User: The target is a putative ModE family transcriptional regulator from Brevundimonas, possibly a single domain of it: MSDAPRLWFQIRIGEGRFGPGKAELLAHIRDTGSISAAARAMSMSYRRAWTLLDAVNALTGVPVVETERGGASGGGAKLTPRGEALLAAYEQLRAALDVTAASTLRDLAAMDPAGE

The starting binder is a nanobody: QVQLQESGGGSVQAGGSLTLSCAASGYTDKLYFSGWFRQAPGKENEGVAAISKSGSGTTYADSVKGRFTISRDNAKDTVYLRMNSLKPEDTAIYYCASSNYRLSLWGAFDYWGQGTQVTVSS

Predicted complex (target, then binder):
């Protein structure tokens, strides 16, 4: 039962990779406007969140997040156009897989004797 | 926890249109992917359309491309499926589903609705 097949993927870009962890971090930053809030949503430290962002910047060669000093404490952040494009591509692939793979993974689960 | 409630199903003649709605309630802030699935009598569940929270990740099954449109209103936590040019083969129970970002997948959608019947007569 807990061994049911599931799909996990990354996009390889040069020598680096962009997978669900990096994509989710960008999505939380887009939605909350805050790297700190995104890190908390993923139960990771602020330092770890920046390590992931630095890795994504290395994939693209340009910043994927821009920050600003807001008037309220805790400045804001948002995705750059390159960050938005990268995230949109990942989300489009994920949505396509959500539609296309469902029956195939169900059939595979029905054949798995360990899942019995 | 999250609950999903479909509405908008019904009977129409071939060539007609319907719009399905899927209202989400509860702790919805992490529902990053939503989709519509359908099950016709005697057939397996199939994916129809999927959409990401921002709308940038949208896709459709080949059998419905050009006829169906998935959209969402994040202020209402509601996902829609506008179905035009309906055919008898579109007759099925339609289910909405939603999941967080870390989902791998099929069978791993965290939440499912109860389904709404769409019947298309010749």
């Amino acid at each position: 039962m807990s061994d049911a097949p599931r799909l996990w993927f990354q996009i390889r870009i040069g020598e680096g990779r962009f997978g669900p962890g990096k994509a989710e971090l960008l999505a939380h930053i887009r939605d909350t406007g805050s790297i700190s809030a995104a890190a908390r949503a993923m139960s990771m430290s602020y330092r770890r969140a920046w390590t992931l962002l630095d890795a994504v910047n290395a994939l693209t060669g340009v910043p994927v997040v821009e920050t600003e000093r807001g008037g309220a404490s805790g400045g804001g952040a948002k995705l750059t156009p390159r960050g938005e494009a990268l995230l949109a591509a990942y989300e489009q692939l994920r949505a396509a897989l959500d539609v296309t793979a469902a029956s195939t993974l169900r059939d595979l689960a029905a054949m798995d004797p360990a899942g019995e | 926890q999250v609950q999903l409630q479909e509405s908008g199903g019904g009977s129409v003649q071939a060539g007609g249109s319907l719009t399905l709605s899927c209202a989400a309630s509860g702790y919805t802030d992490k529902l990053y992917f939503s989709g519509w699935f359908r099950q016709a009598p005697g057939k397996e569940n199939e994916g129809v359309a999927a959409i990401s929270k921002s709308g940038s990740g949208t896709t459709y099954a080949d059998s419905v491309k050009g006829r169906f449109t998935i959209s969402r209103d994040n202020a209402k936590d509601t996902v829609y499926l506008r179905m035009n040019s309906l055919k008898p083969e579109d007759t099925a129970i339609y289910y909405c589903a939603s999941s967080n970002y870390r989902l791998s997948l099929w069978g791993a959608f965290d939440y499912w609705g109860q389904g709404t019947q769409v019947t298309v007569s010749s």

How does it sit?

Model: All structures and binding outcomes here are computational predictions, not assay results. Numbering is sequential along each chain, with no antibody scheme.

The nanobody lies across the target's helices. In CDR1, Y32 hydrogen-bonds to target H28 and D31, while F33 rests against target E91 and R94. In CDR2, S52, S54 and S56 hydrogen-bond to target E91, and K53 forms a salt bridge with target D31. CDR3 sets Y101 among target A23, E24, A27 and Y90. This design is the initial parent sequence.

User: In the first trial, is binding gained or reduced with S99T?

Model: Reduced, the prediction says. Binder S99 in CDR3 hydrogen-bonds to target R94. Threonine keeps the hydroxyl, yet the variant has no reliable pose, perhaps because the added methyl crowds the site.

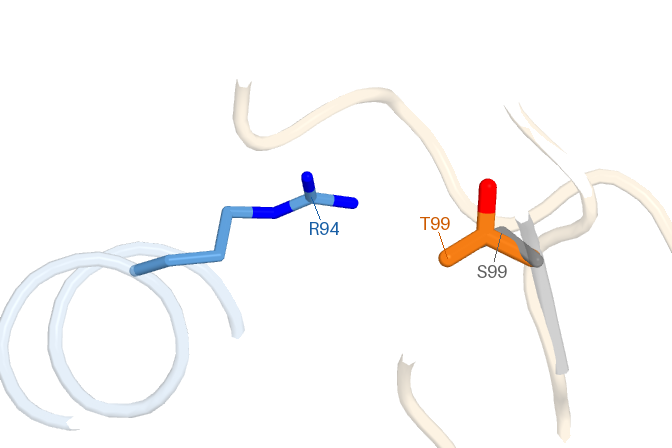
S99T beside target R94, with the old side chain gray, the new one orange and target residues blue. Each close-up shows one of several predicted models, with close polar atoms joined by dashes; the discussion ignores those that don't recur across predictions.

User: Explain what S52H with N100W does to binding.

Model: The pair is predicted to impair it. Binder S52 hydrogen-bonds to target E91, and N100 in CDR3 only grazes target R94. Both become bulky rings that may not fit, but the resulting pose is too uncertain to show which matters.

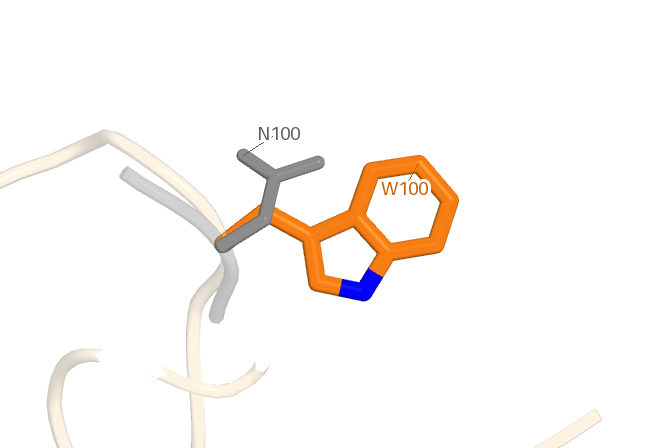
N100W, with no target residue near enough to draw.

User: Do Y32L, L103V and F109Y together reduce binding?

Model: Yes, modelled binding falls, and no dependable pose emerges. Leucine cannot make binder Y32's hydrogen bonds to target H28 and D31. In CDR3, L103 hardly meets target R94, while F109 rests on target D98. Any of these mutations could contribute.

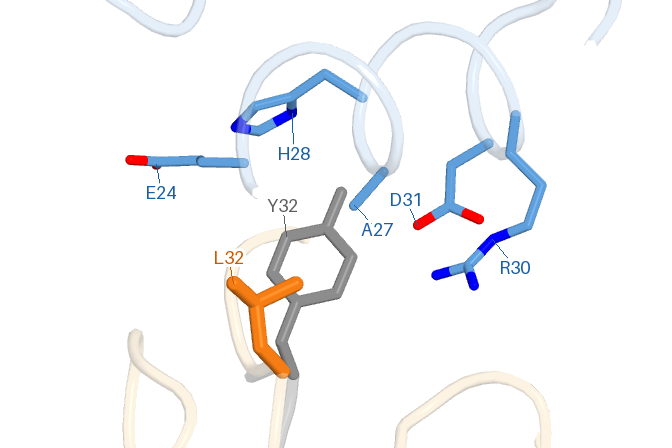
Y32L near target A27, H28 and D31.

User: Characterise the outcome of Y101S, S104K and W106G.

Model: Impaired predicted binding, with no clear placement. Binder Y101 fits between target helices, W106 leans on target R106, and S104 has no lasting contact. Removing both large CDR3 rings plausibly costs packing, though the lysine's part is unknown.

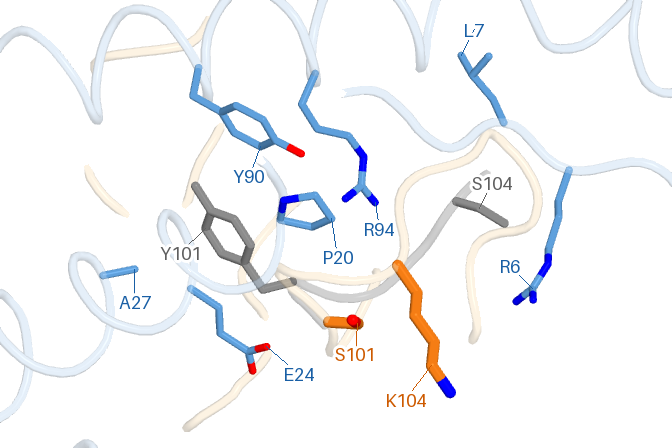
Y101S and S104K with target R6, E24, Y90 and R94.

User: After F33M, S54I and L103F, does the binder attach better?

Model: No, it is expected to attach less well, and its position is unresolved. The binder loses F33's ring against target E91 and R94, and S54's hydroxyl, which bonds to target R30 and E91. L103, a marginal contact, grows bulkier. These effects cannot be separated.

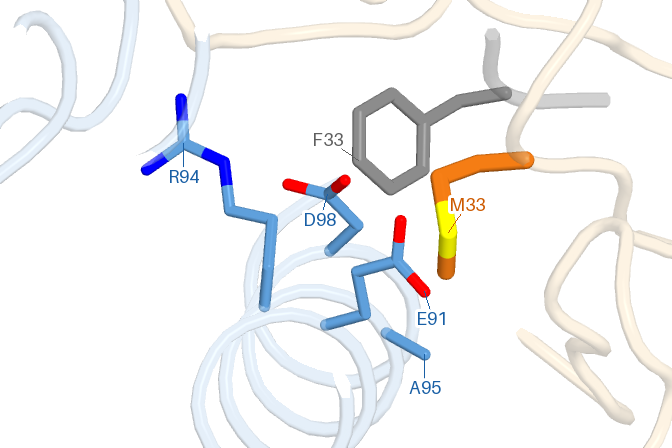
F33M near target E91, R94, A95 and D98.

User: Evaluate the effect of Y101R on affinity.

Model: No discernible effect on computed affinity, so the parent sequence stays. Arginine keeps the backbone hydrogen bond to target R94, but loses tyrosine's packing and its bond to target E91, and lies near the similarly charged target R6. The pose shifts: binder Y32 leaves target A27, which binder R102 now contacts, and binder F33 reaches target A95. The new contacts may offset the losses.

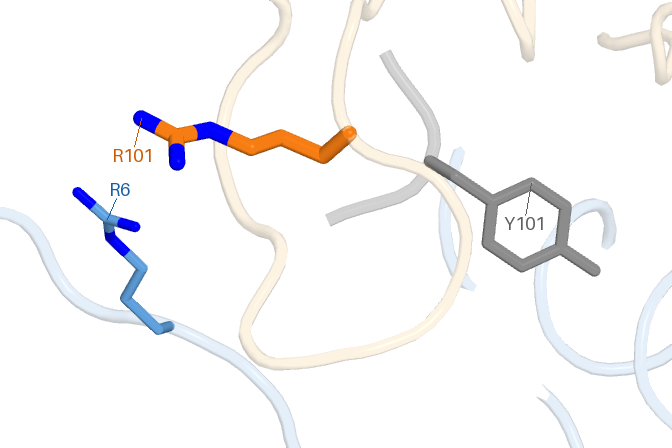
Y101R beside target R6.

User: Is binding gained or reduced with F33L, L103R and L105K?

Model: Reduced in the model, with no trustworthy pose. Binder F33 loses its flat ring against target R94, while L103 and L105, both making little or no contact, turn positive. Repulsion from the target's arginines is possible but unproven.

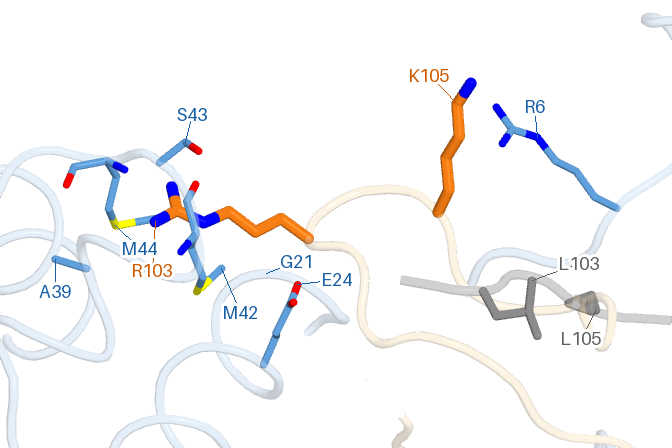
L103R and L105K with target R6, E24 and M42.

User: Explain what L105G does to binding.

Model: It enhances predicted binding and enters the parent sequence. Binder L105 has no stable contact, and glycine only brushes target R6, L7 and W8. The gain appears next door, where binder W106 forms a backbone-to-backbone hydrogen bond with target L7 and nestles against target L7, F9, R94 and L97. Glycine's flexibility probably lets CDR3 settle along this target loop.

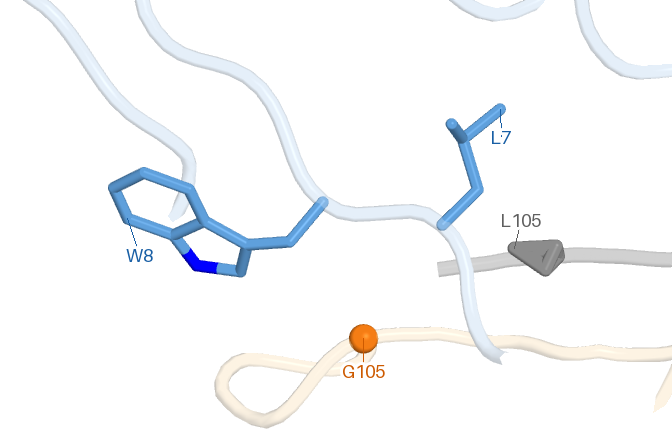
L105G beside target L7 and W8.

User: Do F33Y, Y101F and G107R reduce binding?

Model: Yes, sharply, according to the prediction, which gives no firm pose. Binder F33 gains a hydroxyl near target E91, and Y101 loses the one that can bond to it. G107 in CDR3, which skims target P5 and R6, becomes large and positive. No single cause stands out.

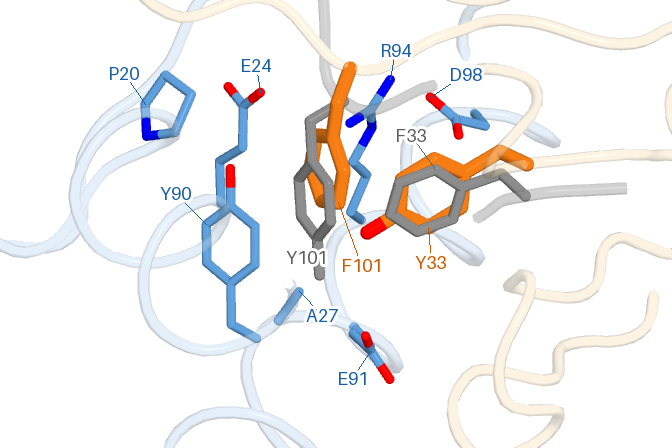
Y101F and F33Y with target Y90, E91 and R94.

User: Characterise the outcome of F33M, L103Y and G107F.

Model: Greatly impaired binding is predicted, and the placement is uncertain. Binder L103 now rests on target P20, with its backbone bonded to target W8. Rings there and at binder 107 may crowd the settled loop, though F33 also loses its ring.

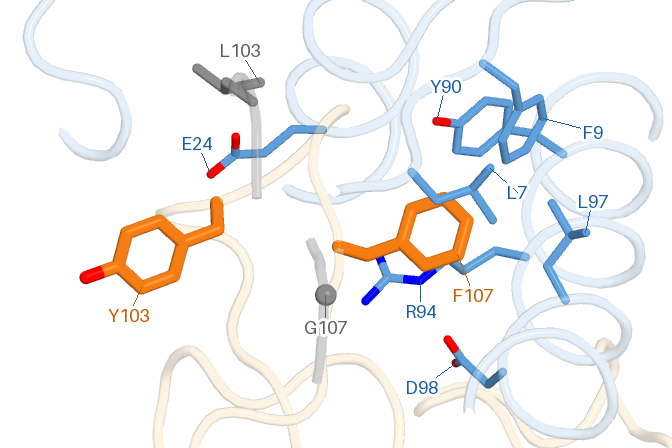
G107F and L103Y with target L7, F9, E24 and R94.

User: After Y101S alone, does the binder attach better?

Model: No, it is predicted to attach far less well, with no convincing pose. Serine cannot span target A23, E24, A27 and Y90 as tyrosine does. Since arginine is tolerated in the earlier parent sequence, side-chain size may matter more than the ring itself.

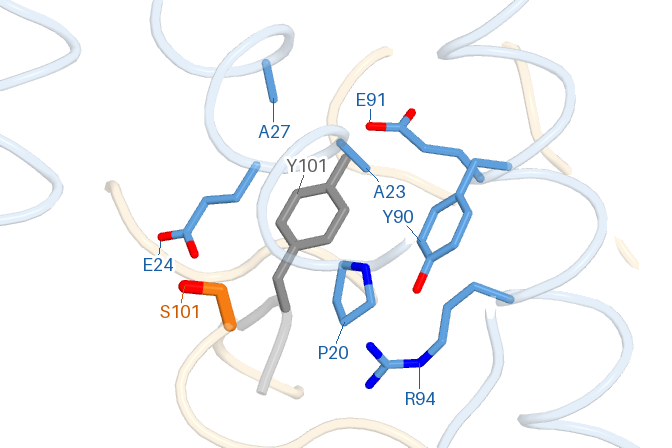
Y101S among target A23, E24, A27 and Y90.

User: Evaluate the effect of Y32V with S54T on affinity.

Model: Computed affinity drops steeply, and the pose is unreliable. Binder Y32 lies against target A27 and bonds to target D31, whereas S54 now only grazes target R30 and E91. Valine may be too short, but the threonine's effect is not isolated.

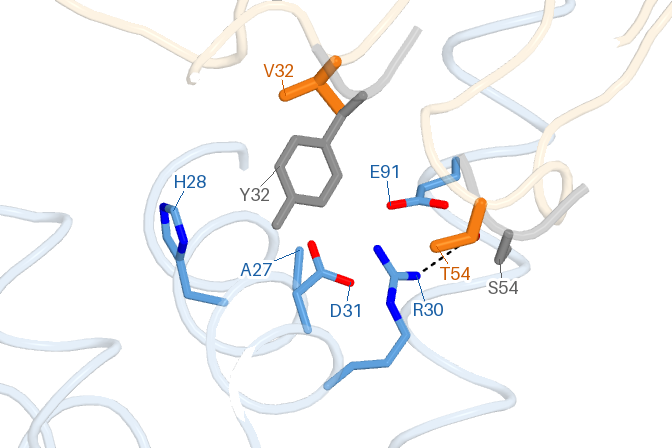
Y32V and S54T near target A27, R30, D31 and E91.

User: Is binding gained or reduced with S52D and G107L?

Model: Much reduced in the prediction, with no settled pose. Aspartate replaces binder S52's hydrogen bond to target E91 with likely charge repulsion. Leucine adds bulk where binder G107 skims target P5 and R6. Either could be responsible.

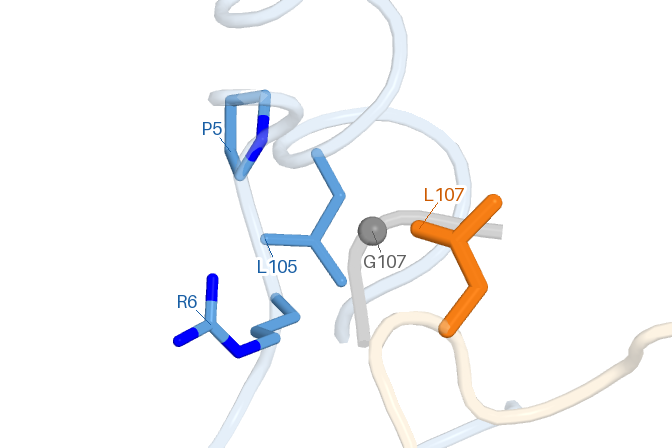
G107L near target P5, R6 and L105.

User: Explain what L103S, W106E and G107I do to binding.

Model: Together they enhance modelled binding, and all join the parent sequence. Binder I107 takes over from W106, pairing backbones with target L7 and packing against target L7, F9, R94 and L97. Binder E106 forms a salt bridge with target R6. Binder S103 gives up leucine's contacts with target W8 and P20, and Y101 loses its backbone bond to target R94.

The loop seems to slip by one residue, keeping the largely hydrophobic patch covered while adding a charge pair. No mutation can be credited alone.

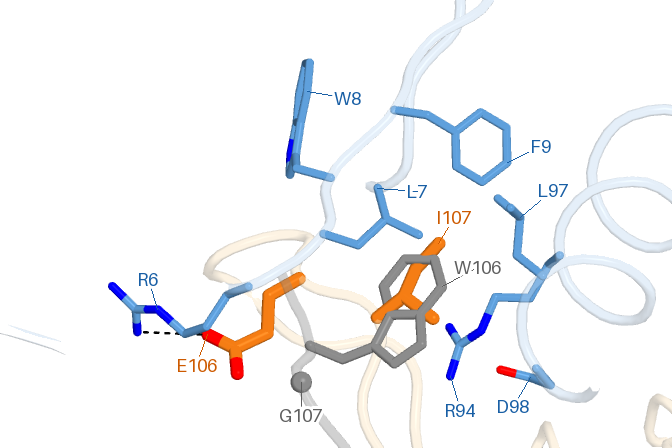
W106E and G107I with target R6, L7, F9 and L97.

User: Do S52D, I107L and F109V reduce binding?

Model: Yes, predicted binding falls heavily, leaving the pose in doubt. Aspartate again replaces binder S52 beside target E91. Leucine branches differently from binder I107 against target L7 and F9, and valine shortens binder F109's reach to target D98. With S52D present, leucine itself cannot be judged.

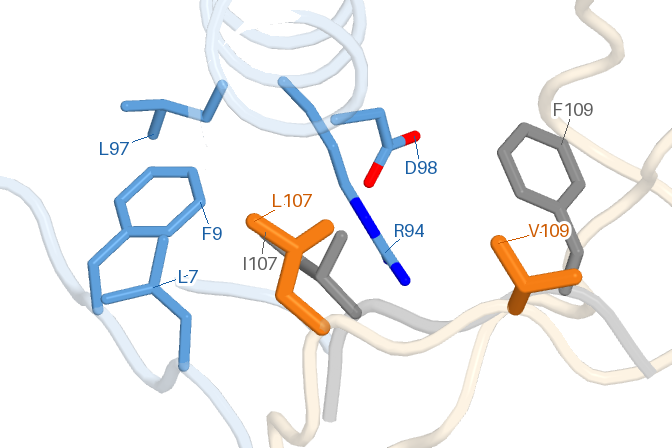
I107L and F109V with target L7, F9, L97 and D98.

User: Characterise the outcome of S54G, Y101P and F109L.

Model: Severely impaired binding in the model, without a credible pose. Binder S54 loses the hydroxyl that bonds to target R30 and E91, and F109 loses its ring against target D98. Proline removes Y101's broad packing and constrains the backbone. Any or all may contribute.

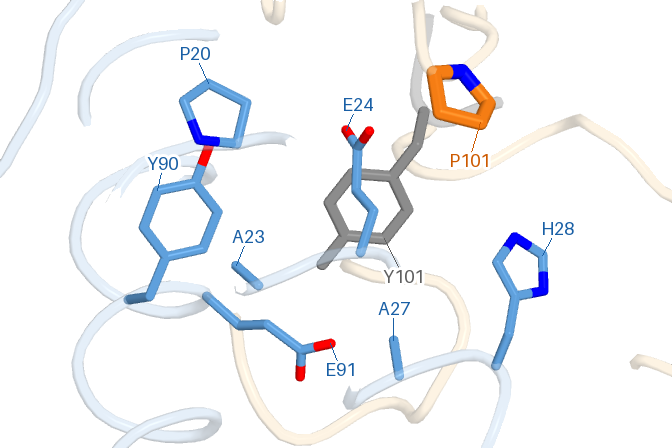
Y101P among target A23, E24, A27 and Y90.

User: After S99D, does the binder attach better?

Model: No, it is expected to attach much less well, even though the hydrogen bond to target R94 becomes a salt bridge. Binder Y32 abandons target H28 and D31 for target E91, and binder F33 picks up target A95. As threonine also fares worse, anything larger than serine may disturb the neighbouring loops.

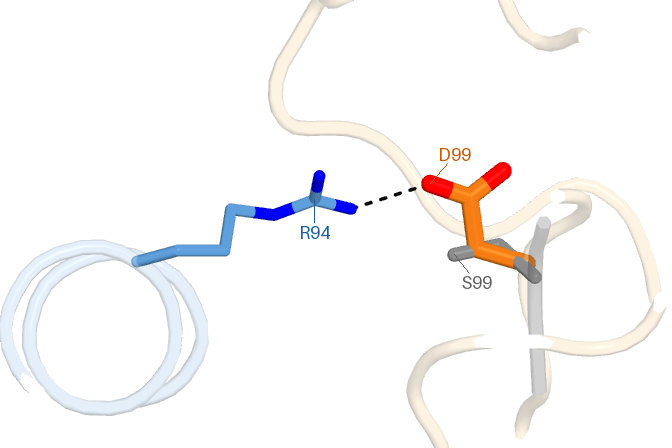
S99D beside target R94.

User: Evaluate the effect of Y32F with T58I on affinity.

Model: Predicted affinity increases, and both mutations are carried forward. Binder F32 still rests on target A27 and H28, but loses tyrosine's hydrogen bonds to target H28 and D31. In CDR2, T58's backbone bond to target Q92 disappears, and I58 merely brushes target A95. These contacts do not explain the gain, though they suggest that the tyrosine hydroxyl is dispensable.

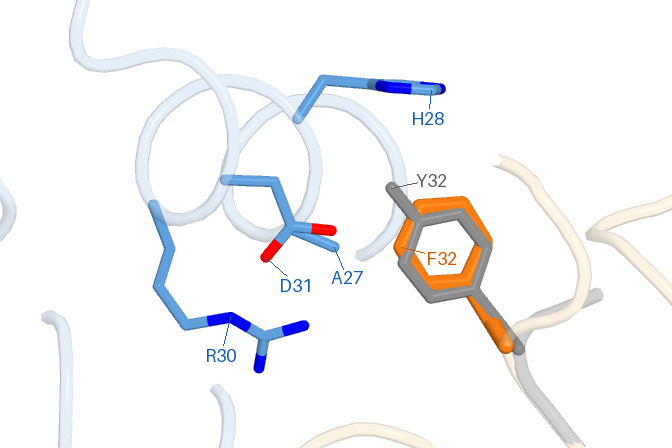
Y32F near target A27, H28, R30 and D31.

User: Which design is best overall, and what does this target want?

Model: The best carries Y32F, T58I, L103S, L105G, W106E and G107I. Its predicted binding is far better than the starting design's, and its interface is modelled with confidence: QVQLQESGGGSVQAGGSLTLSCAASGYTDKLFFSGWFRQAPGKENEGVAAISKSGSGITYADSVKGRFTISRDNAKDTVYLRMNSLKPEDTAIYYCASSNYRSSGEIAFDYWGQGTQVTVSS

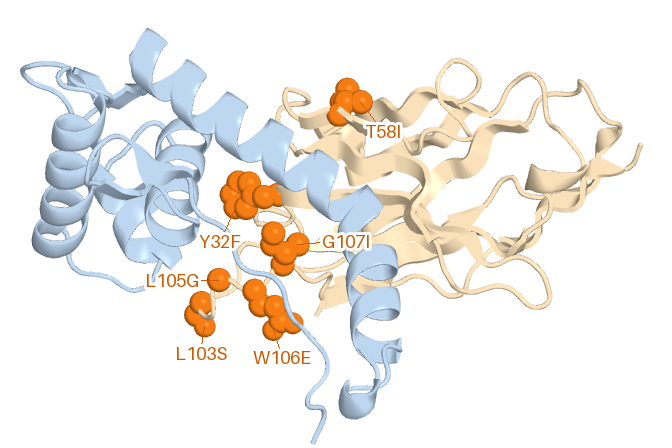
The final complex, with the target pale blue, the binder pale orange and side chains that differ from the start as orange spheres.

The predictions favor a CDR3 that lies along the target's R6 to F9 loop. That means flexible glycine at binder 105, an acid at 106 beside target R6, and hydrophobic isoleucine at 107, covering target L7, F9 and L97 while pairing backbones with L7.

On the target's helices, they favor a large side chain at binder 101, with tyrosine reaching target P20, A23, E24 and Y90. The best design also keeps rings at binder 32, 33 and 109, against target H28, R94 and D98 respectively. Small hydroxyls at binder 52, 54 and 56 surround target E91, while binder K53 and framework E44 pair with target D31 and R106 respectively.

The predictions argue against shrinking binder 101 to serine or replacing S99 with threonine or aspartate, even to gain a salt bridge. Bulk or negative charge at binder 52 and losing the rings at 32 or 33 also look unfavorable, though that evidence comes only from combined mutations.